The starting design was an antibody Fv that sat mainly on its heavy chain (HC), with the long CDR-H3 loop lying along the target and CDR-H2 beside it, while the light chain (LC) touched only one edge through CDR-L3. The target was the SKP1 component POZ domain-containing protein from Carpinus fangiana. Every structure here was modelled, and every effect on binding is a computed judgement, not a laboratory result. Residues are numbered sequentially along each chain, and "the parent" means the best design so far, from which each round was made.

Target: MSTKSSLKKITLKSSDGEVFKVDKAIALESPTIKHMIKEDCVDNVIYIPNVSSKILAKVIKYCKKHVKAQSTNPEERTSDDDLSAWA
Starting design: VH: QVQLVQSGPEVKKPGASVKVSCKASGYTVTDSVISWVRQAPGQGLEWLGWILFDNGLTNYAQKFQGRVTMTTDTSTSTASMELRSLRSDDTAVYYCARDNGYEEDEGVSILRYRFDPWGQGTLVTVSS VL: DIQMTQSPVSLSASVGDRVTITCRASQSVSKYLNWYQQKPGRAPKLLIYYASSLQTGGPSRFSGRGSETEFSLTISSLQPEDFATYYCQQGLSNPVTFGQGTKLEIK

Predicted complex (target, then binder):
């Protein structure tokens, strides 16, 4: 079993131009971002239209929580379900 | 020590273009961000935009959108800024600066625009 | 855009004086506020980041404080080399914006 140390980060640019560099595992928790990675992932740069940096920060926080919960406590539901369409 | 060394002064006529270069040394440039900031004589500081070295992603201030192009060359550790369709009010000292403001938290880094160090500046004079 | 307004625009003071310069943001920038010192003919130099953190190698007589929309830079005992122009700059969002500067002159 190989331990995967991801050196790859996904660069996300919000609609208002802010930059987030996110470990791929965290980014893949968002079905929307995962879909964008599959369609247009030549340079690992994803422009997120119509999502401000304020909202994107909340989405990423949600994704971090789910990655952490999967590594320590699988199958945990959260109260942040209204952000999950973007997560 | 981290250093940014810029190209020499330029004198241009209205309508011309200018390209200012900024060579970085003393750190690994692949994860860095370069911002460009200008200062007209006797005036304050005006941000033009930034470029990421690792992938060439840019963000330009709206005022300069369509007139500015920023590029990088990782093999020479050099960032460049080209300003086109020059006019007399583009006369300024142009600075490059490293954005040392990434805030890291458990696999997420957010750019938080903190400029250190700055290049020495490049005077661009636009006159007829 | 987040507008940054400094006060005063200029200030005359004597060596040994305590000096305070203020910076107000048009909307909250949390603690993402930086201060730069610029001497004539020189590039700006980072002095304070994250509202209150002194840049490495900076003199301890400089301190910053504030959050959200109201910030200040204080020099506890002014030295001859402190006569310069000081700029605040918000680091929260694009476009990056600076205050208009405060010129500190010898009295």
């Amino acid at each position: 079993m190989s331990t995967k140390s991801s050196l790859k980060k996904i660069t996300l640019k919000s609609s208002d131009g802010e930059v987030f560099k996110v470990d791929k595992a965290i980014a893949l928790e968002s079905p929307t971002i995962k879909h964008m990675i599959k369609e247009d992932c030549v340079d690992n740069v994803i422009y997120i239209p119509n999502v401000s940096s304020k909202i994107l920060a909340k989405v990423i926080k949600y994704c971090k929580k789910h990655v952490k919960a999967q590594s320590t406590n699988p199958e945990e539901r959260t109260s942040d379900d209204d952000l999950s369409a973007w997560a | 020590q981290v250093q940014l060394v810029q190209s020499g002064p330029e004198v241009k006529k209205p309508g011309a273009s200018v390209k200012v270069s900024c060579k970085a040394s003393g750190y690994t440039v692949t994860d860095s961000v370069i911002s460009w900031v200008r200062q007209a004589p006797g005036q304050g500081l005006e941000w033009l935009g930034w470029i990421l070295f690792d992938n060439g992603l840019t963000n330009y201030a709206q005022k300069f959108q369509g007139r500015v192009t920023m590029t990088t060359d990782t093999s020479t550790s050099t960032a460049s800024m080209e300003l086109r369709s020059l006019r007399s009010d583009d006369t300024a000292v142009y600075y490059c600066a490293r954005d040392n403001g990434y805030e890291e938290d458990e696999g997420v880094s957010i750019l938080r625009y903190r400029f250190d160090p700055w290049g020495q500046g490049t005077l661009v004079t636009v006159s007829s | 855009d987040i507008q940054m307004t400094q006060s005063p625009v200029s200030l005359s003071a004597s060596v040994g004086d305590r000096v305070t310069i203020t910076c107000r943001a048009s909307q909250s920038v949390s603690k993402y506020l930086n201060w730069y010192q610029q001497k004539p003919g020189r590039a700006p130099k980072l002095l304070i980041y994250y509202a209150s953190s002194l840049q490495t190698g900076g003199p301890s007589r400089f301190s910053g404080r504030g959050s959200e929309t109201e910030f200040s830079l204080t020099i506890s005992s002014l030295q001859p080399e402190d006569f310069a122009t000081y700029y605040c700059q918000q680091g929260l969002s694009n476009p990056v914006t600076f205050g208009q500067g405060t010129k500190l002159e010898i009295k």

The target face was rich in lysine, and the starting design met it with acids: HC D54 paired with target K21, HC E104 with K9 and HC D105 with K64. Between these charges, HC W50 and L111 packed against target V19, HC V108 against V22 and I60, and HC I110 against F20. The backbones of HC G107, S109 and L111 bonded to the backbones of target D23, K21 and V19. At the edge, HC Y113 and LC N94 both hydrogen-bonded to target E18.

The first round made two mutations in CDR-H3, E to D at position 106 and L to F at position 111 of HC. Computed binding went far down, and the parent stayed. E106 had only grazed target I26 and K64, whereas L111 had packed on V19 and bonded to its backbone. With both changes the model no longer settled on a trustworthy arrangement. Phenylalanine's bulkier ring may have suited the space by V19 poorly, but the round could not separate the two mutations.

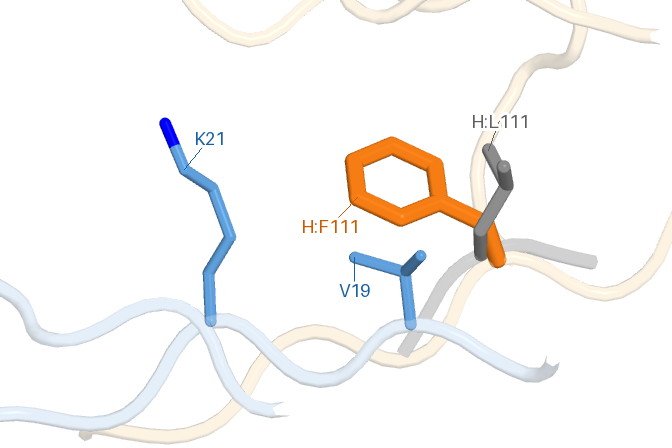
HC L to F at position 111, with the old side chain in gray, the new one in orange and target residues V19 and K21 in blue. Dashes in these pictures mark polar contacts in a single prediction; the text counts only contacts that most of the models share.

The next round changed S to N at position 93 of LC, in CDR-L3. Predicted affinity was essentially unchanged, so the parent was kept. S93 had made only slight contact with target E18, and N93 did little more, reaching lightly towards S53 as well. HC E106 gained a salt bridge with K68, with no visible benefit.

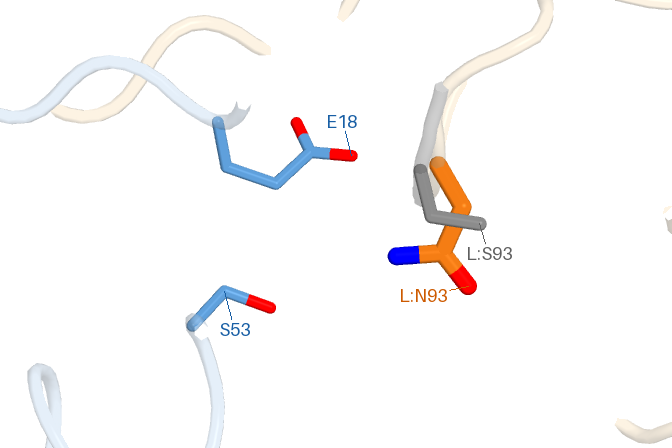
LC S to N at position 93, with target residues E18 and S53.

Then came two HC mutations, L to V at position 57 in CDR-H2 and Y to W at position 102 in CDR-H3. The pair was a better predicted binder and became the parent. L57 had packed on target K13 and V45; the smaller V57 kept only V45. Y102 had packed on K21, and W102 covered V19 too. The broader aromatic surface probably helped, though the two changes were never tested apart.

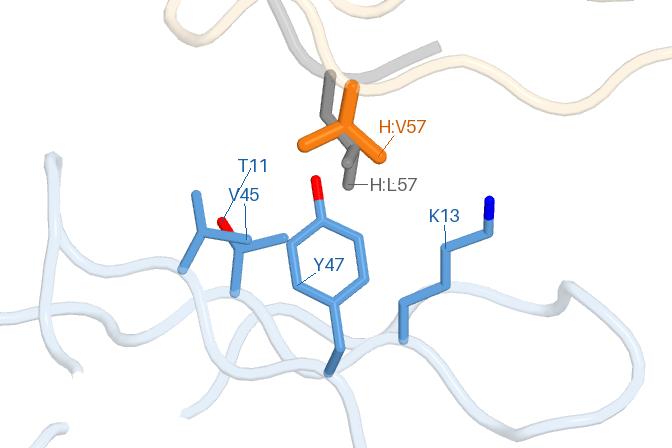
HC L to V at position 57, with target residues T11, K13, V45 and Y47.

The following round combined G to R at position 107 in CDR-H3 of HC with L to T at position 92 in CDR-L3 of LC. It was strongly disfavored by the calculation, and the parent stood. Position 92 grazed target E18 before and after. R107 kept the backbone bond to D23 and added a salt bridge to it, but the backbone bond to K9 was lost. Putting a large side chain where glycine had none may have cost more than the new charge pair gave.

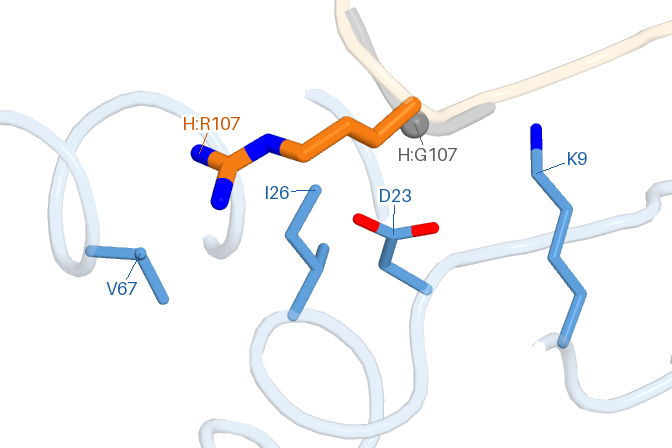
HC G to R at position 107, with target residues K9, D23, I26 and V67.

Two HC positions changed next: V to F at position 57 in CDR-H2 and Y to T at position 113 in CDR-H3. Predicted affinity was far lower, and the parent was retained. F57 packed more widely than V57, on target K13, V45 and Y47. T113, however, lost the packing and hydrogen bond that Y113 had made with E18, and LC N94 lost its side-chain bond to E18. The small threonine probably could not replace the tyrosine ring, but the share of each mutation was unresolved.

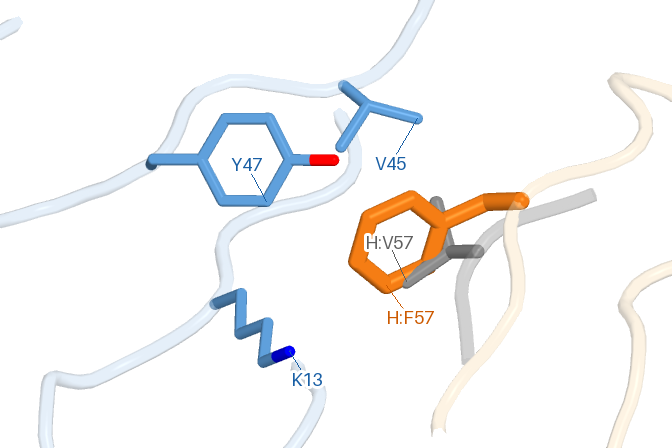
HC V to F at position 57, with target residues K13, V45 and Y47.

Another round joined D to G at position 105 in CDR-H3 of HC with N to Y at position 94 in CDR-L3 of LC. The result ranked far lower in the computation and was dropped. D105 had held target K64 by a salt bridge and a backbone bond, and G105 only brushed it. N94's side chain had bonded to E18 and to the backbone of G17; Y94 kept just its own backbone bond to E18. Losing a negative charge opposite a lysine is a likely part of the cost.

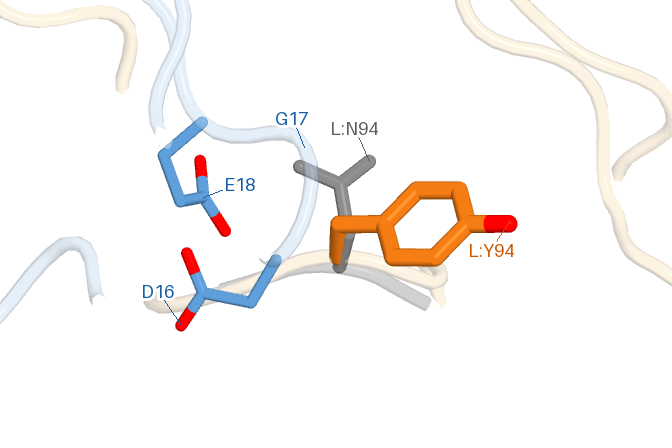
LC N to Y at position 94, with target residues D16, G17 and E18.

Three mutations followed: E to D at position 106 and S to E at position 109, both in CDR-H3 of HC, and L to M at position 92 in CDR-L3 of LC. Computed binding went down, and the parent remained. Positions 106 and 92 stayed marginal. E109 kept the backbone bond to target K21 that S109 had made and gained a salt bridge with K9, yet W102 lost its packing on V19. The contacts do not clearly explain the net loss.

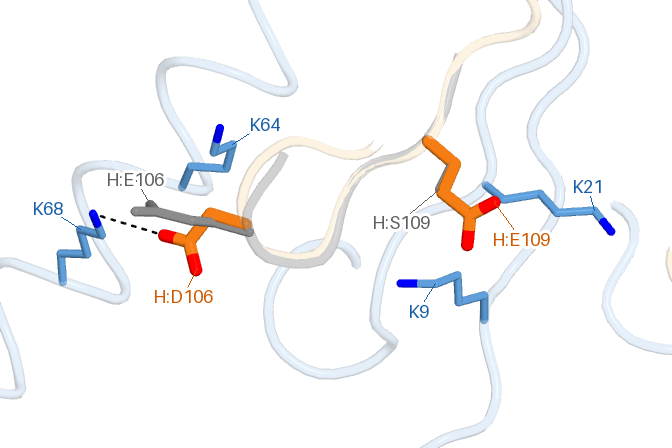
HC S to E at position 109 and E to D at position 106, with target residues K9, K21, K64 and K68.

The next pair was W to Y at position 102 in CDR-H3 of HC and N to L at position 94 in CDR-L3 of LC. It was a far poorer predicted binder, and the parent was unchanged. Y102 packed on target K21 but no longer on V19. L94 packed on G17 and E18 and kept its backbone bond to E18, but a leucine side chain cannot hydrogen-bond as N94's had, which may have hurt beside a charged residue.

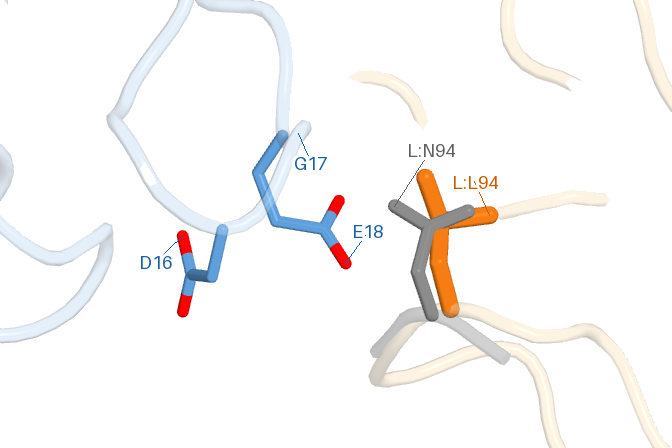
LC N to L at position 94, with target residues D16, G17 and E18.

Three changes were then made together: W to F at position 102 and I to R at position 110, both in CDR-H3 of HC, and N to R at position 94 in CDR-L3 of LC. Predicted affinity fell sharply, and the mutations were not carried forward. F102 still packed on target V19 and K21, and R110 on F20, as I110 had. R94 formed a salt bridge with E18 but lost N94's bonds to G17 and E18. HC D105 also lost its hold on K64, a plausible cost on so positive a surface.

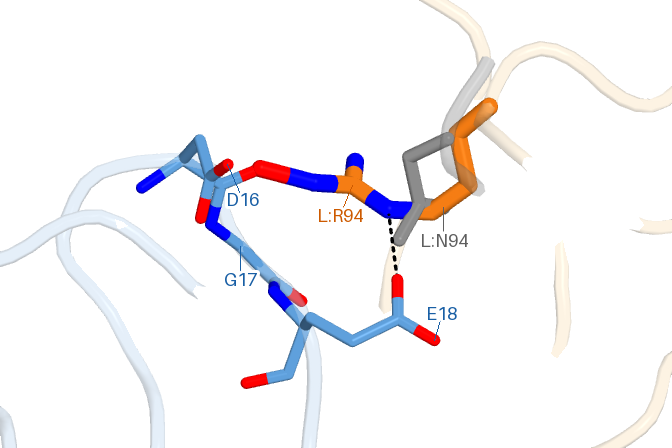
LC N to R at position 94, with target residues D16, G17 and E18.

In HC, W to L at position 50 in CDR-H2 was combined with D to H at position 105 in CDR-H3. The calculation heavily disfavored the pair, and the parent held. W50 had packed on target V19, while L50 made no steady contact. H105 gave up both bonds to K64 and packed on W86 instead. Histidine lacks the negative charge that had answered the lysine, which may account for part of the drop.

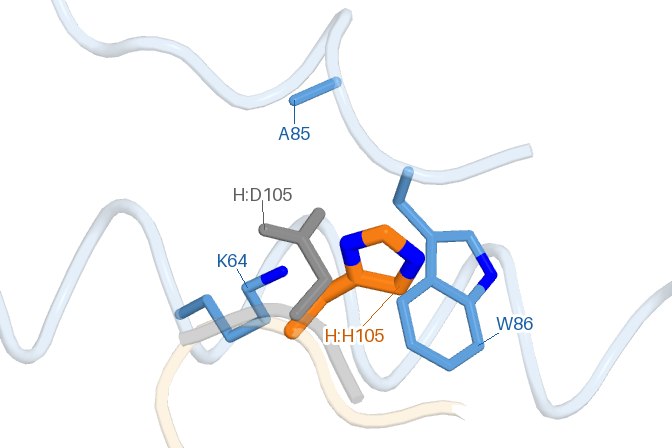
HC D to H at position 105, with target residues K64, A85 and W86.

The next round took N to K at position 55 in CDR-H2 of HC and S to G at position 93 in CDR-L3 of LC. It ranked lower in the predictions and left the parent in place. N55 had hydrogen-bonded to target T11 and packed on V45; K55 packed on both, and its side chain bonded to the backbone of D43. G93 lost the slight touch on E18. HC D54 lost its salt bridge with K21, and N94 its side-chain bonds. Another positive charge on a lysine-rich face was probably unhelpful.

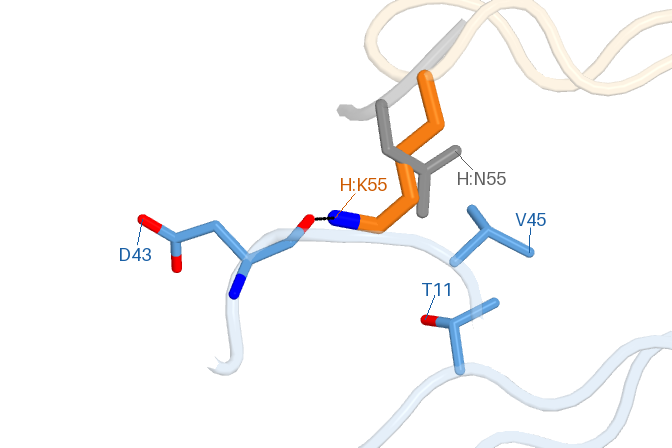
HC N to K at position 55, with target residues T11, D43 and V45.

Three HC mutations came next: W to K at position 50 and T to Q at position 58, both in CDR-H2, and E to Q at position 104 in CDR-H3. Computed binding barely moved, and the parent was kept. K50 exchanged W50's packing on target V19 for a side-chain bond to the backbone of G17. Q58 kept the bond to K13, which came from the binder's backbone. Q104, without a negative charge, lost the salt bridge with K9. Gains and losses may have balanced.

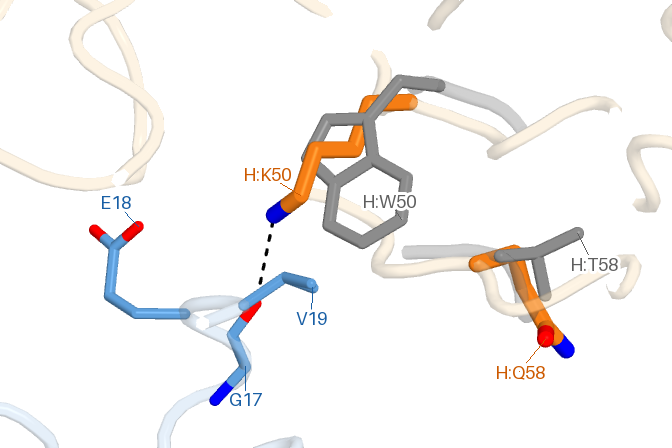
HC W to K at position 50 and T to Q at position 58, with target residues G17, E18 and V19.

A single mutation followed, V to W at position 108 in CDR-H3 of HC. It was favored by the calculation and became the parent. V108 had packed on target V22, I60 and K64; W108 packed on F20, V22, I60 and K61. The bonds from E104 and G107 to K9 disappeared, as did D105's backbone bond to K64. Tryptophan's large, greasy surface probably more than repaid those losses.

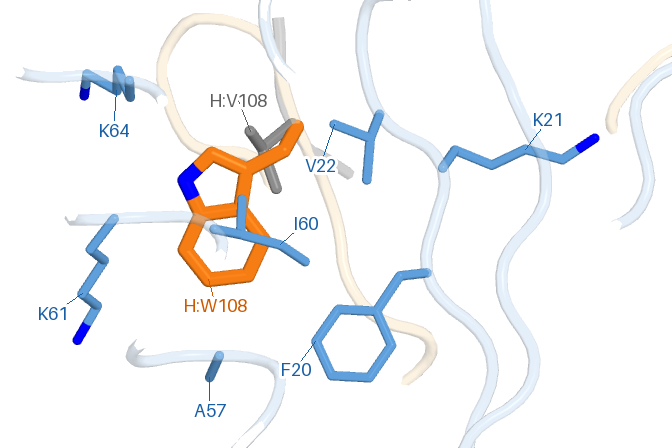
HC V to W at position 108, with target residues F20, K21, V22, A57, I60, K61 and K64.

The round after it was also a single change, Y to V at position 113 in CDR-H3 of HC. Predicted affinity was lower, and the parent stayed. Y113 had packed on target E18 and hydrogen-bonded to it, and V113 made no steady contact. Valine is smaller and its side chain cannot hydrogen-bond, a likely reason for the loss.

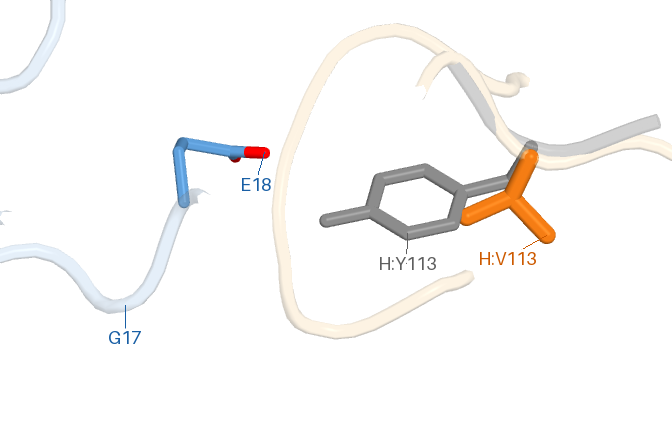
HC Y to V at position 113, with target residues G17 and E18.

Three HC mutations were then combined: D to E at position 54 in CDR-H2, with D to N at position 99 and I to R at position 110 in CDR-H3. The trio ranked higher in the computation and replaced the parent. E54 kept the salt bridge with target K21, and position 99 had no steady contact before or after. R110 kept I110's packing on F20 and added a hydrogen bond to S53. That polar reach may have helped, but no mutation was isolated.

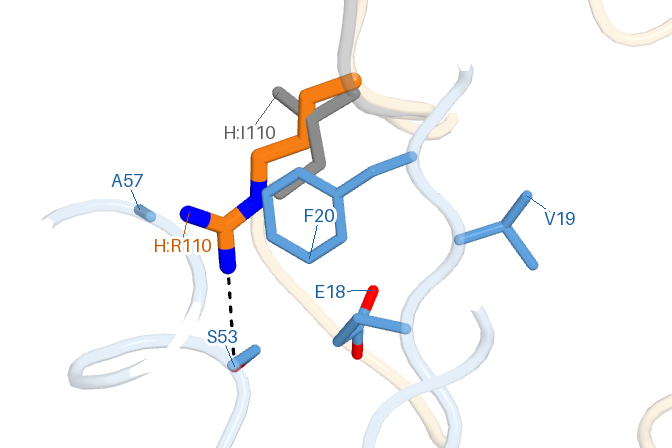
HC I to R at position 110, with target residues E18, V19, F20, S53 and A57.

This last design was the best overall, with computed binding far above the start. Its HC carried E54, V57, N99, W102, W108 and R110, and its LC was unchanged.

Final design: VH: QVQLVQSGPEVKKPGASVKVSCKASGYTVTDSVISWVRQAPGQGLEWLGWILFENGVTNYAQKFQGRVTMTTDTSTSTASMELRSLRSDDTAVYYCARNNGWEEDEGWSRLRYRFDPWGQGTLVTVSS VL: DIQMTQSPVSLSASVGDRVTITCRASQSVSKYLNWYQQKPGRAPKLLIYYASSLQTGGPSRFSGRGSETEFSLTISSLQPEDFATYYCQQGLSNPVTFGQGTKLEIK

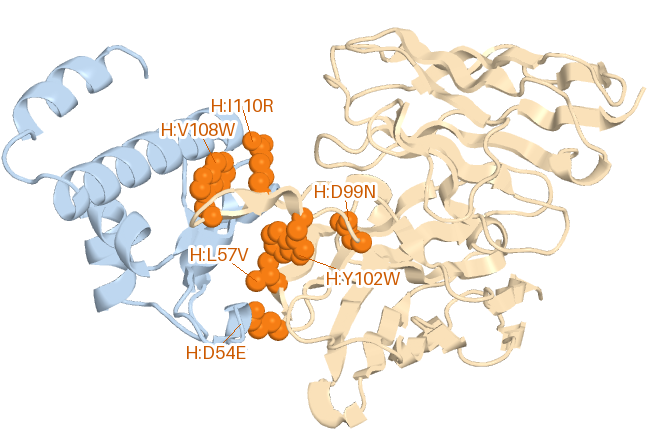
The whole final complex, with the target in pale blue, the binder in pale orange and the side chains that differ from the start as orange spheres.

Taken together, the predictions favored a binder that laid CDR-H3 along the target's strands and gave its greasy patches broad side chains. The clearest case was W108, tested alone, over F20, V22 and I60. W102 over V19 and K21 was favored too, though always tested in company. Y113 should stay aromatic and able to hydrogen-bond near E18: valine alone was worse, and threonine, in a pair, did no better. Acids suited the lysines, at position 54 for K21 and at position 105 for K64, where glycine and histidine both came with large losses. The acid at 104 looked less necessary. N94 of LC is best left alone, since tyrosine, leucine and arginine all accompanied steep drops, though never by themselves. Bulk at position 107, phenylalanine at 111 and lysine at 55 are best avoided, with the same caution about paired mutations. Arginine at 110 was compatible with both a poor and a good combination, so its value depends on its partners. Finally, a new salt bridge was no guarantee: those gained at 94, 107 and 109 all came in designs predicted to bind less well.